Mutating a nanobody against TsaE

The target is the tRNA threonylcarbamoyladenosine biosynthesis protein TsaE from Bacteroidota, or possibly one domain of it: MQQQWLVENAEAIDHIAVELLAAANHNKKFAITGVMGAGKTTLIAAICRALKISDQVSSPTFAIVQEYGTEPPVFHFDLYRVKNTQELEDLGFEDYLESPSYIFIEWPEIIMEHLQQQGFKKINIQITAKNKRIINLER

The starting binder is a nanobody: QVQLVESGGGLVQAEGSLRLSCLVSGDISLLGLAGWYRQAPGKQREFVARITRGDNTEYADSVRGRFTISKDNSKKTLYLQMGSLQPEDTAVYYCRLSRRYDYWGQGTQVTVSS

The site includes the target's strand residues E67 and F75, helix residues L91, D95, Y96 and E98, and loops around P73 and P100. Residues are numbered sequentially along each chain, not by an antibody scheme. All structures and binding changes here come from computation, with nothing measured at the bench. Each mutant is built on and compared with the template, the best design up to that point.

In CDR3, binder R99 forms a salt bridge with target E98. What happens when R99E reverses its charge? Computed binding goes up, and the mutant becomes the template. The glutamate only brushes target E98, S99 and P100, and binder S98 loses its hydrogen bond to target S99. These contacts do not explain the gain, but the original salt bridge appears dispensable.

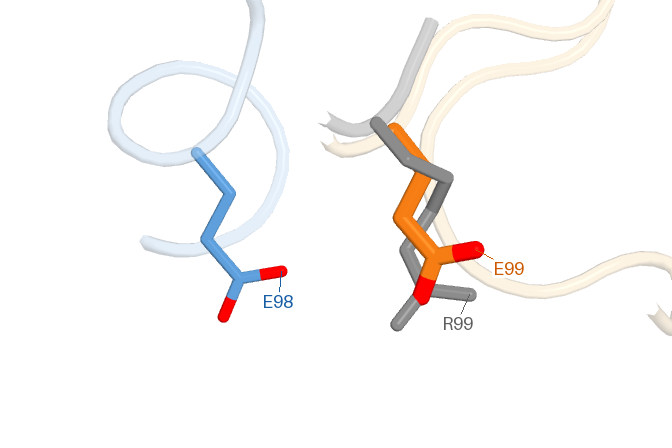
R99E beside target E98, with the old side chain in gray, the new one in orange and the target in blue. In every panel, a dashed line is a polar contact in that particular model; the discussion ignores those that don't recur across predictions.

Binder R100 grazes target E98 and P100. How does R100G, which removes the side chain, fare? Predicted affinity increases, so this mutation joins the template. The glycine makes a backbone-to-backbone hydrogen bond with target E98, perhaps because its flexibility lets the loop settle closer.

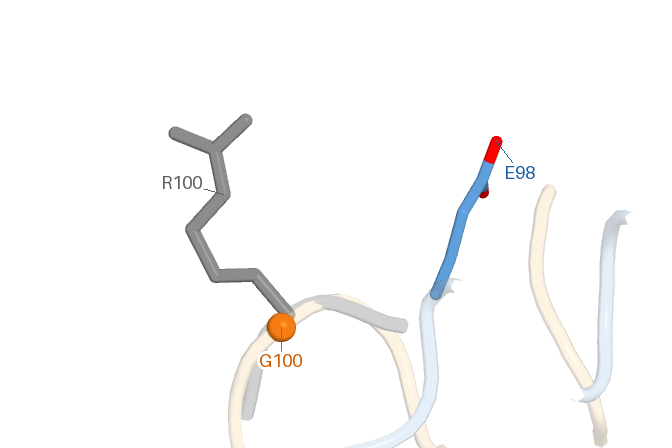
R100G and target E98.

Binder D102, also in CDR3, rests against target P100. What does an aromatic ring do here, in D102F? The mutant is a poorer predicted binder and is set aside. The ring reaches target P72, P73, P100 and S101, and binder T52 gains contact with target D95. However, the hydrogen bonds from binder R96 to target S101 and from binder G100 to target E98 disappear. In this version of the loop, the added packing may not repay the rearrangement.

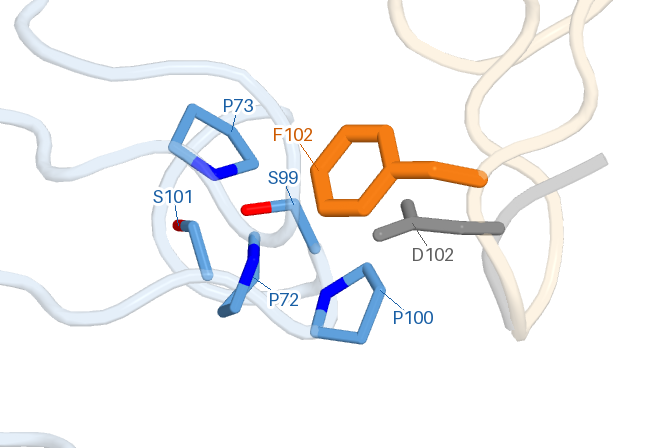
D102F with target P72, P73 and S99 to S101.

Binder E58, in CDR2, has no lasting contact with the target. Does E58A matter? Computed binding is about the same, and the template stays. Alanine makes no lasting contact either, as suits a position outside the interface.

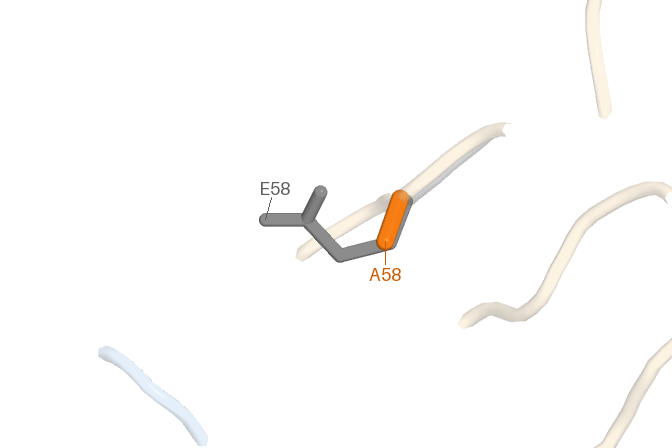
E58A, with no target residue near enough to draw.

Binder N56 lies against target L91, and binder R96 touches target P73 and hydrogen-bonds to S101. Binder S98 skims target S99 and P100, and binder D102 meets that same proline. What comes of combining N56F, R96I, S98Y and D102F? Predicted binding is much weaker, and the mutant is dropped. No reliable placement emerges, so its contacts cannot be read. Trading polar residues for bulky, greasy ones may crowd the site, but no single mutation can be blamed.

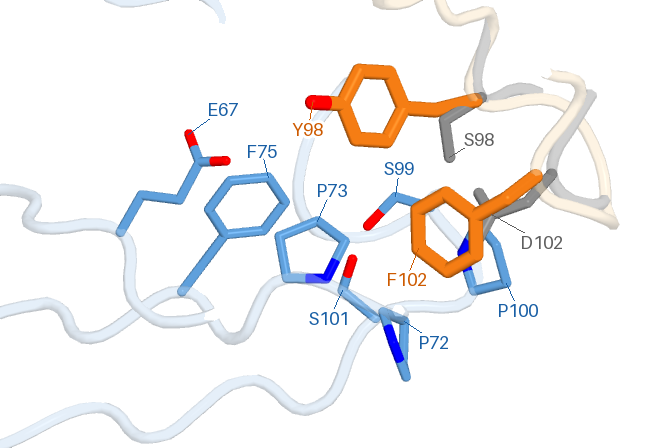
D102F and S98Y amid target E67, P73, F75, P100 and their neighbors.

In CDR2, binder R50 forms a salt bridge with target E67, lies against F75 and Y96, and hydrogen-bonds to Y96. Binder R53 pairs with target D95 and E98, while binder S98 and Y101 lightly touch the target's P100 loop. What is the effect of R50N, R53N, S98V and Y101W together? Predicted affinity decreases sharply, leaving the template unchanged. The model cannot dock this mutant with confidence. Losing arginines that face acidic residues is a plausible cause, though the CDR3 mutations may contribute.

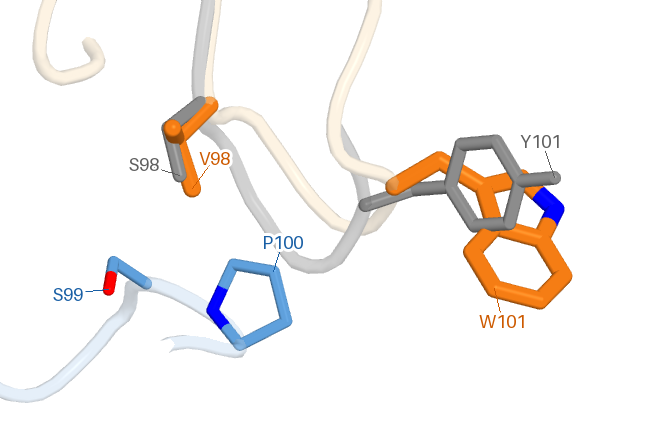
Y101W and S98V near target S99 and P100, with the mutant overlaid on the earlier design's pose.

Binder G54 grazes target D95, and binder E58 stands clear of the target. Binder Y101 brushes target P100, against which binder D102 rests. How do G54A, E58A, Y101T and D102F behave together? The mutant is predicted to bind far more tightly, and all four mutations enter the template. Binder F102 now lies against target P73, S99, P100 and S101, and binder T52 gains a hydrogen bond to the backbone of target L91. Binder A54 skims target E89, D90 and G92, binder T101 still brushes target P100, and binder A58 stays clear.

The hydrogen bonds lost with D102F alone are lost again, so neither seems essential. Since D102F alone lowered computed binding and E58A was neutral, context evidently matters. A smaller neighbor at binder position 101 may help the ring settle, or the alanine at 54 may adjust CDR2, but these effects are not separated.

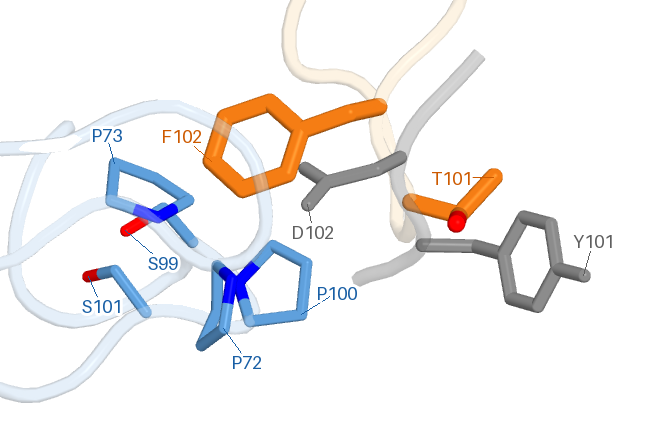
D102F and Y101T with target P72, P73 and S99 to S101.

Binder G32, in CDR1, grazes target D95, and binder R50 engages target E67, F75 and Y96. Binder N56 touches target L91, and binder S98 skims target S99 and P100. What follows from G32K, R50M, N56F and S98T? Computed binding goes down steeply, and none is kept. There are new contacts: binder K32 pairs with target E98, binder F56 reaches target V65 as well as L91, and binder T98 presses against target S99. But binder M50 retains only packing with target Y96, binder T52 leaves target G92, and binder F102 leaves target S101. Methionine cannot supply arginine's salt bridge, which may outweigh the additions.

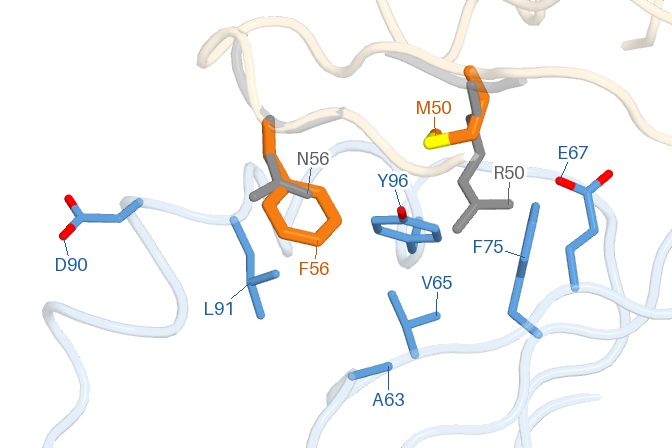
R50M and N56F among target residues including V65, E67, F75, L91 and Y96.

What if binder R50, with its links to target E67, F75 and Y96, is changed alone by R50Q? The mutant is a far poorer predicted binder, and arginine stays. No trustworthy complex is found. Glutamine can hydrogen-bond but is shorter and uncharged, which suggests that this position needs arginine's reach and charge. That also fits the mutants carrying asparagine or methionine here.

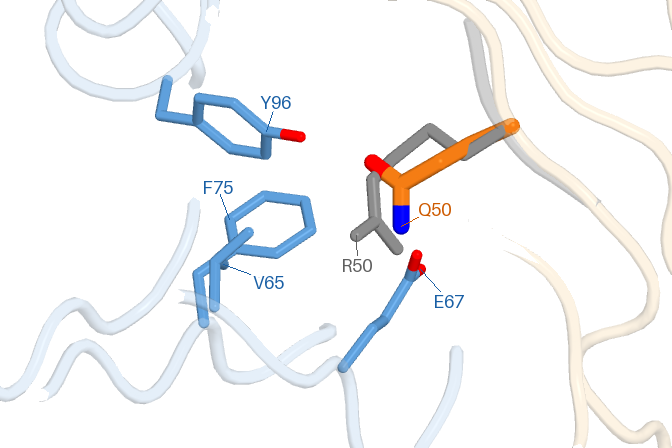
R50Q near target V65, E67, F75 and Y96, with the mutant overlaid on the earlier design's pose.

Binder F102 covers target P73, S99, P100 and S101. How does the polar replacement F102Q compare? It is predicted to bind much more weakly and is discarded. Of those partners, glutamine keeps only P73. Binder R96 also moves against that proline, while binder L33 loses target D95. A flexible amide probably covers the proline-rich surface less well than a flat ring.

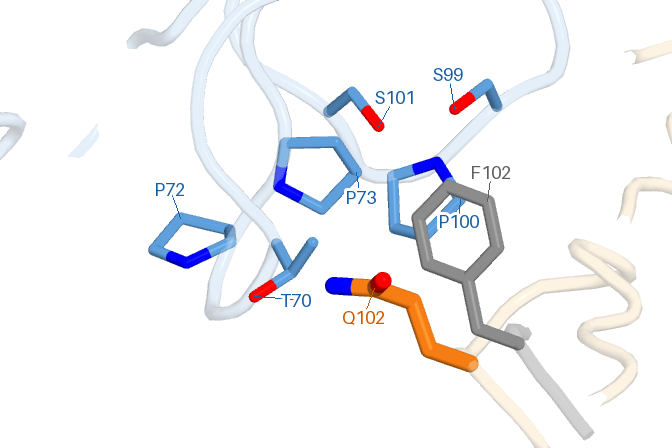
F102Q with target T70, P72, P73 and S99 to S101.

Binder N56 touches target L91, binder S98 and T101 skim the target's P100 loop, and binder F102 lies across it. Where do N56K, S98E, T101G and F102D lead? Predicted affinity decreases greatly, so the template holds. The binder's placement is too uncertain to assign contacts. Removing the ring while adding acidic groups near an acidic site could be responsible, but the mutations cannot be judged individually.

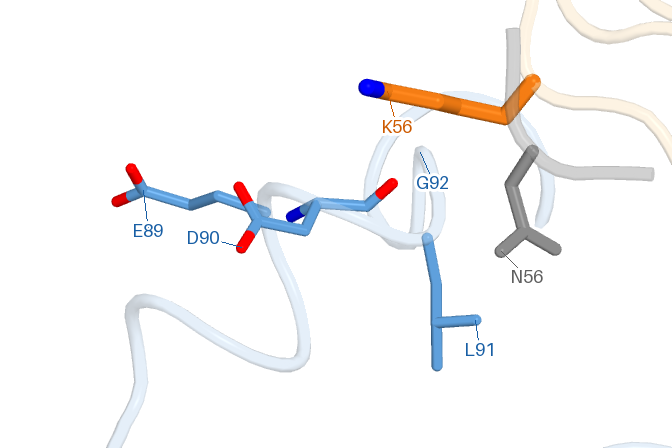
N56K beside target E89, D90, L91 and G92.

Binder T52 hydrogen-bonds to the backbone of target L91 and lies against G92 and Y96, while binder R53 pairs with target D95 and E98. Binder G100 grazes target P100, and binder F102 spans from target P73 to the P100 loop. What do T52I, R53D, G100Y and F102W do together? Predicted binding is far weaker, and the mutant is not kept. It has no dependable modelled pose. Isoleucine lacks threonine's hydroxyl, aspartate would face like charges, and the larger aromatics may crowd CDR3. Any of these could contribute.

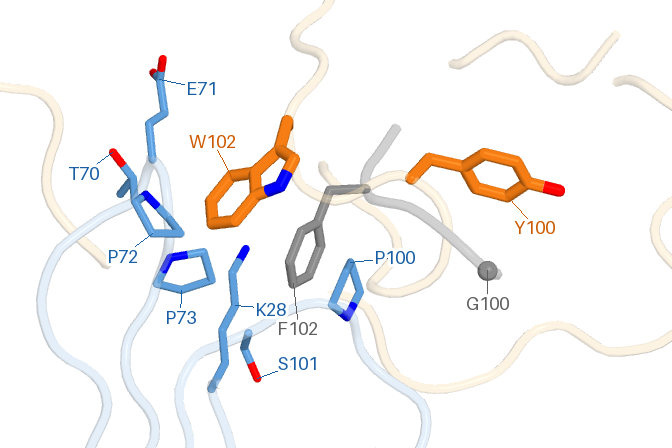
F102W and G100Y near target residues including P72, P73, P100 and S101, with the mutant overlaid on the earlier design's pose.

Binder F102 contacts target P73 and S99 to S101. What happens when F102D alone restores the starting residue? Computed binding goes down, and phenylalanine stays. Aspartate reaches only target P100. Binder G100 regains its backbone hydrogen bond with target E98, but binder R96 loses the salt bridge it has with target E67 in the template. This isolates a benefit of the ring in its present surroundings. The contacts do not clearly explain why glutamine costs more than aspartate.

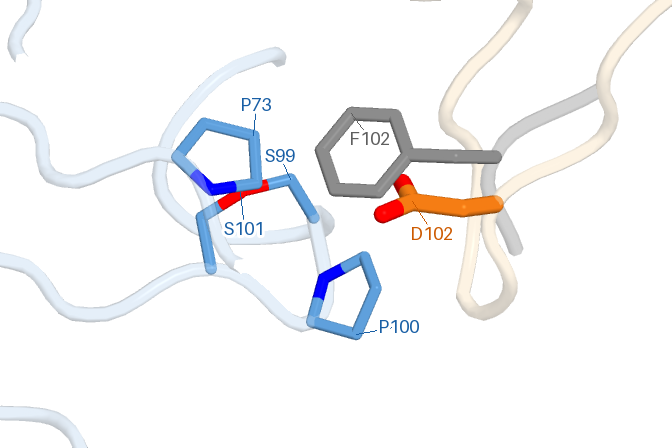
F102D with target P73 and S99 to S101.

Binder I28 has no persistent target contact, and binder A54 skims target E89, D90 and G92. Binder N56 touches target L91, and binder F102 covers the target's P73 and P100 loops. How does the combination of I28V, A54S, N56D and F102D fare? It is a poorer predicted binder and is passed over. The first three positions keep their contact patterns, while binder D102 touches only target P100. Binder R96 trades its salt bridge with target E67 for contacts with P73 and S101, and binder L33 loses target D95. The result resembles F102D alone, so the missing ring may account for it.

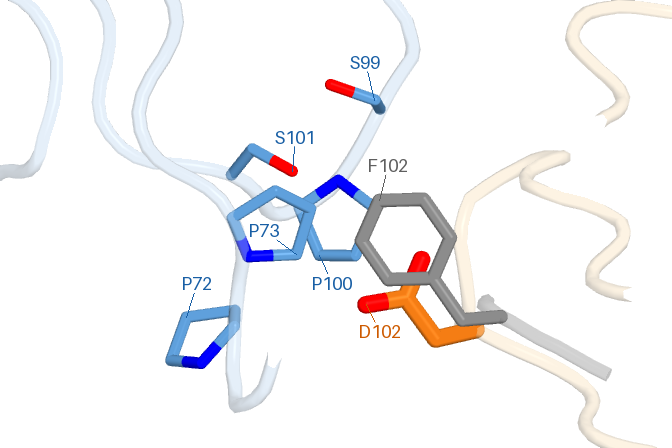
F102D with target P72, P73 and S99 to S101.

In CDR1, binder L33 nestles against target F75, D95 and Y96. What does its isomer do, in L33I? Predicted affinity decreases sharply, and leucine is retained. Isoleucine keeps target D95 and Y96 but misses F75. Binder T52 also loses its hydrogen bond to target L91, and binder F102 loses target S99. Branching closer to the backbone probably spoils the fit and shifts the other loops.

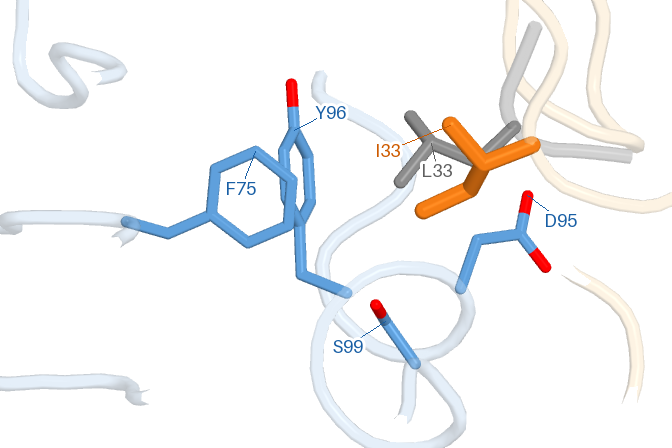
L33I with target F75, D95, Y96 and S99.

The best design carries G54A, E58A, R99E, R100G, Y101T and D102F. It has a confidently modelled interface and is predicted to bind far more tightly than the starting nanobody: QVQLVESGGGLVQAEGSLRLSCLVSGDISLLGLAGWYRQAPGKQREFVARITRADNTAYADSVRGRFTISKDNSKKTLYLQMGSLQPEDTAVYYCRLSEGTFYWGQGTQVTVSS

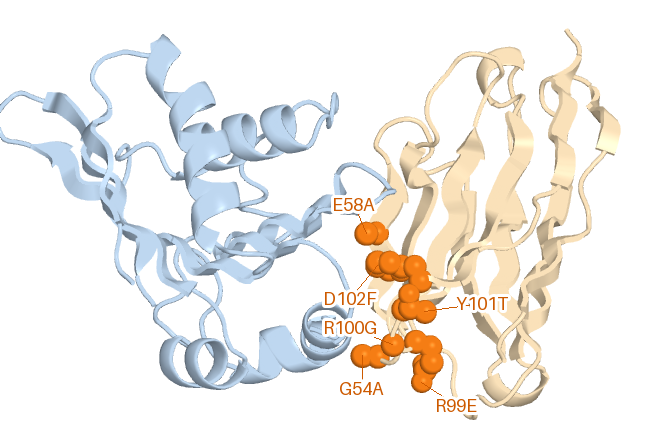
The whole final complex, with the target in pale blue, the binder in pale orange and side chains that differ from the start as orange spheres.

The predictions favor a binder that meets this target's acidic and aromatic residues with well-fitted partners. Single mutations support arginine at binder position 50 for target E67, F75 and Y96, and leucine at 33 against target F75 and Y96. They also support phenylalanine at 102 over the target's P73 and P100 loops, though only alongside the mutations that entered with it. Glutamate at binder position 99 and glycine at 100 are preferred to the original arginines, so positive charge is not useful everywhere, while position 58 seems indifferent.

Other contacts are worth preserving but are not tested singly. Binder R53 pairs with target D95 and E98, binder R96 and Y37 engage target E67, and binder T52 and N56 meet target L91. In the framework, binder R45 pairs with target E71 and binder W104 rests on target T70. The predictions argue against uncharged residues at binder position 50, isoleucine at 33, and glutamine or aspartate at 102 in the final loop, and they caution against adding several bulky side chains at once.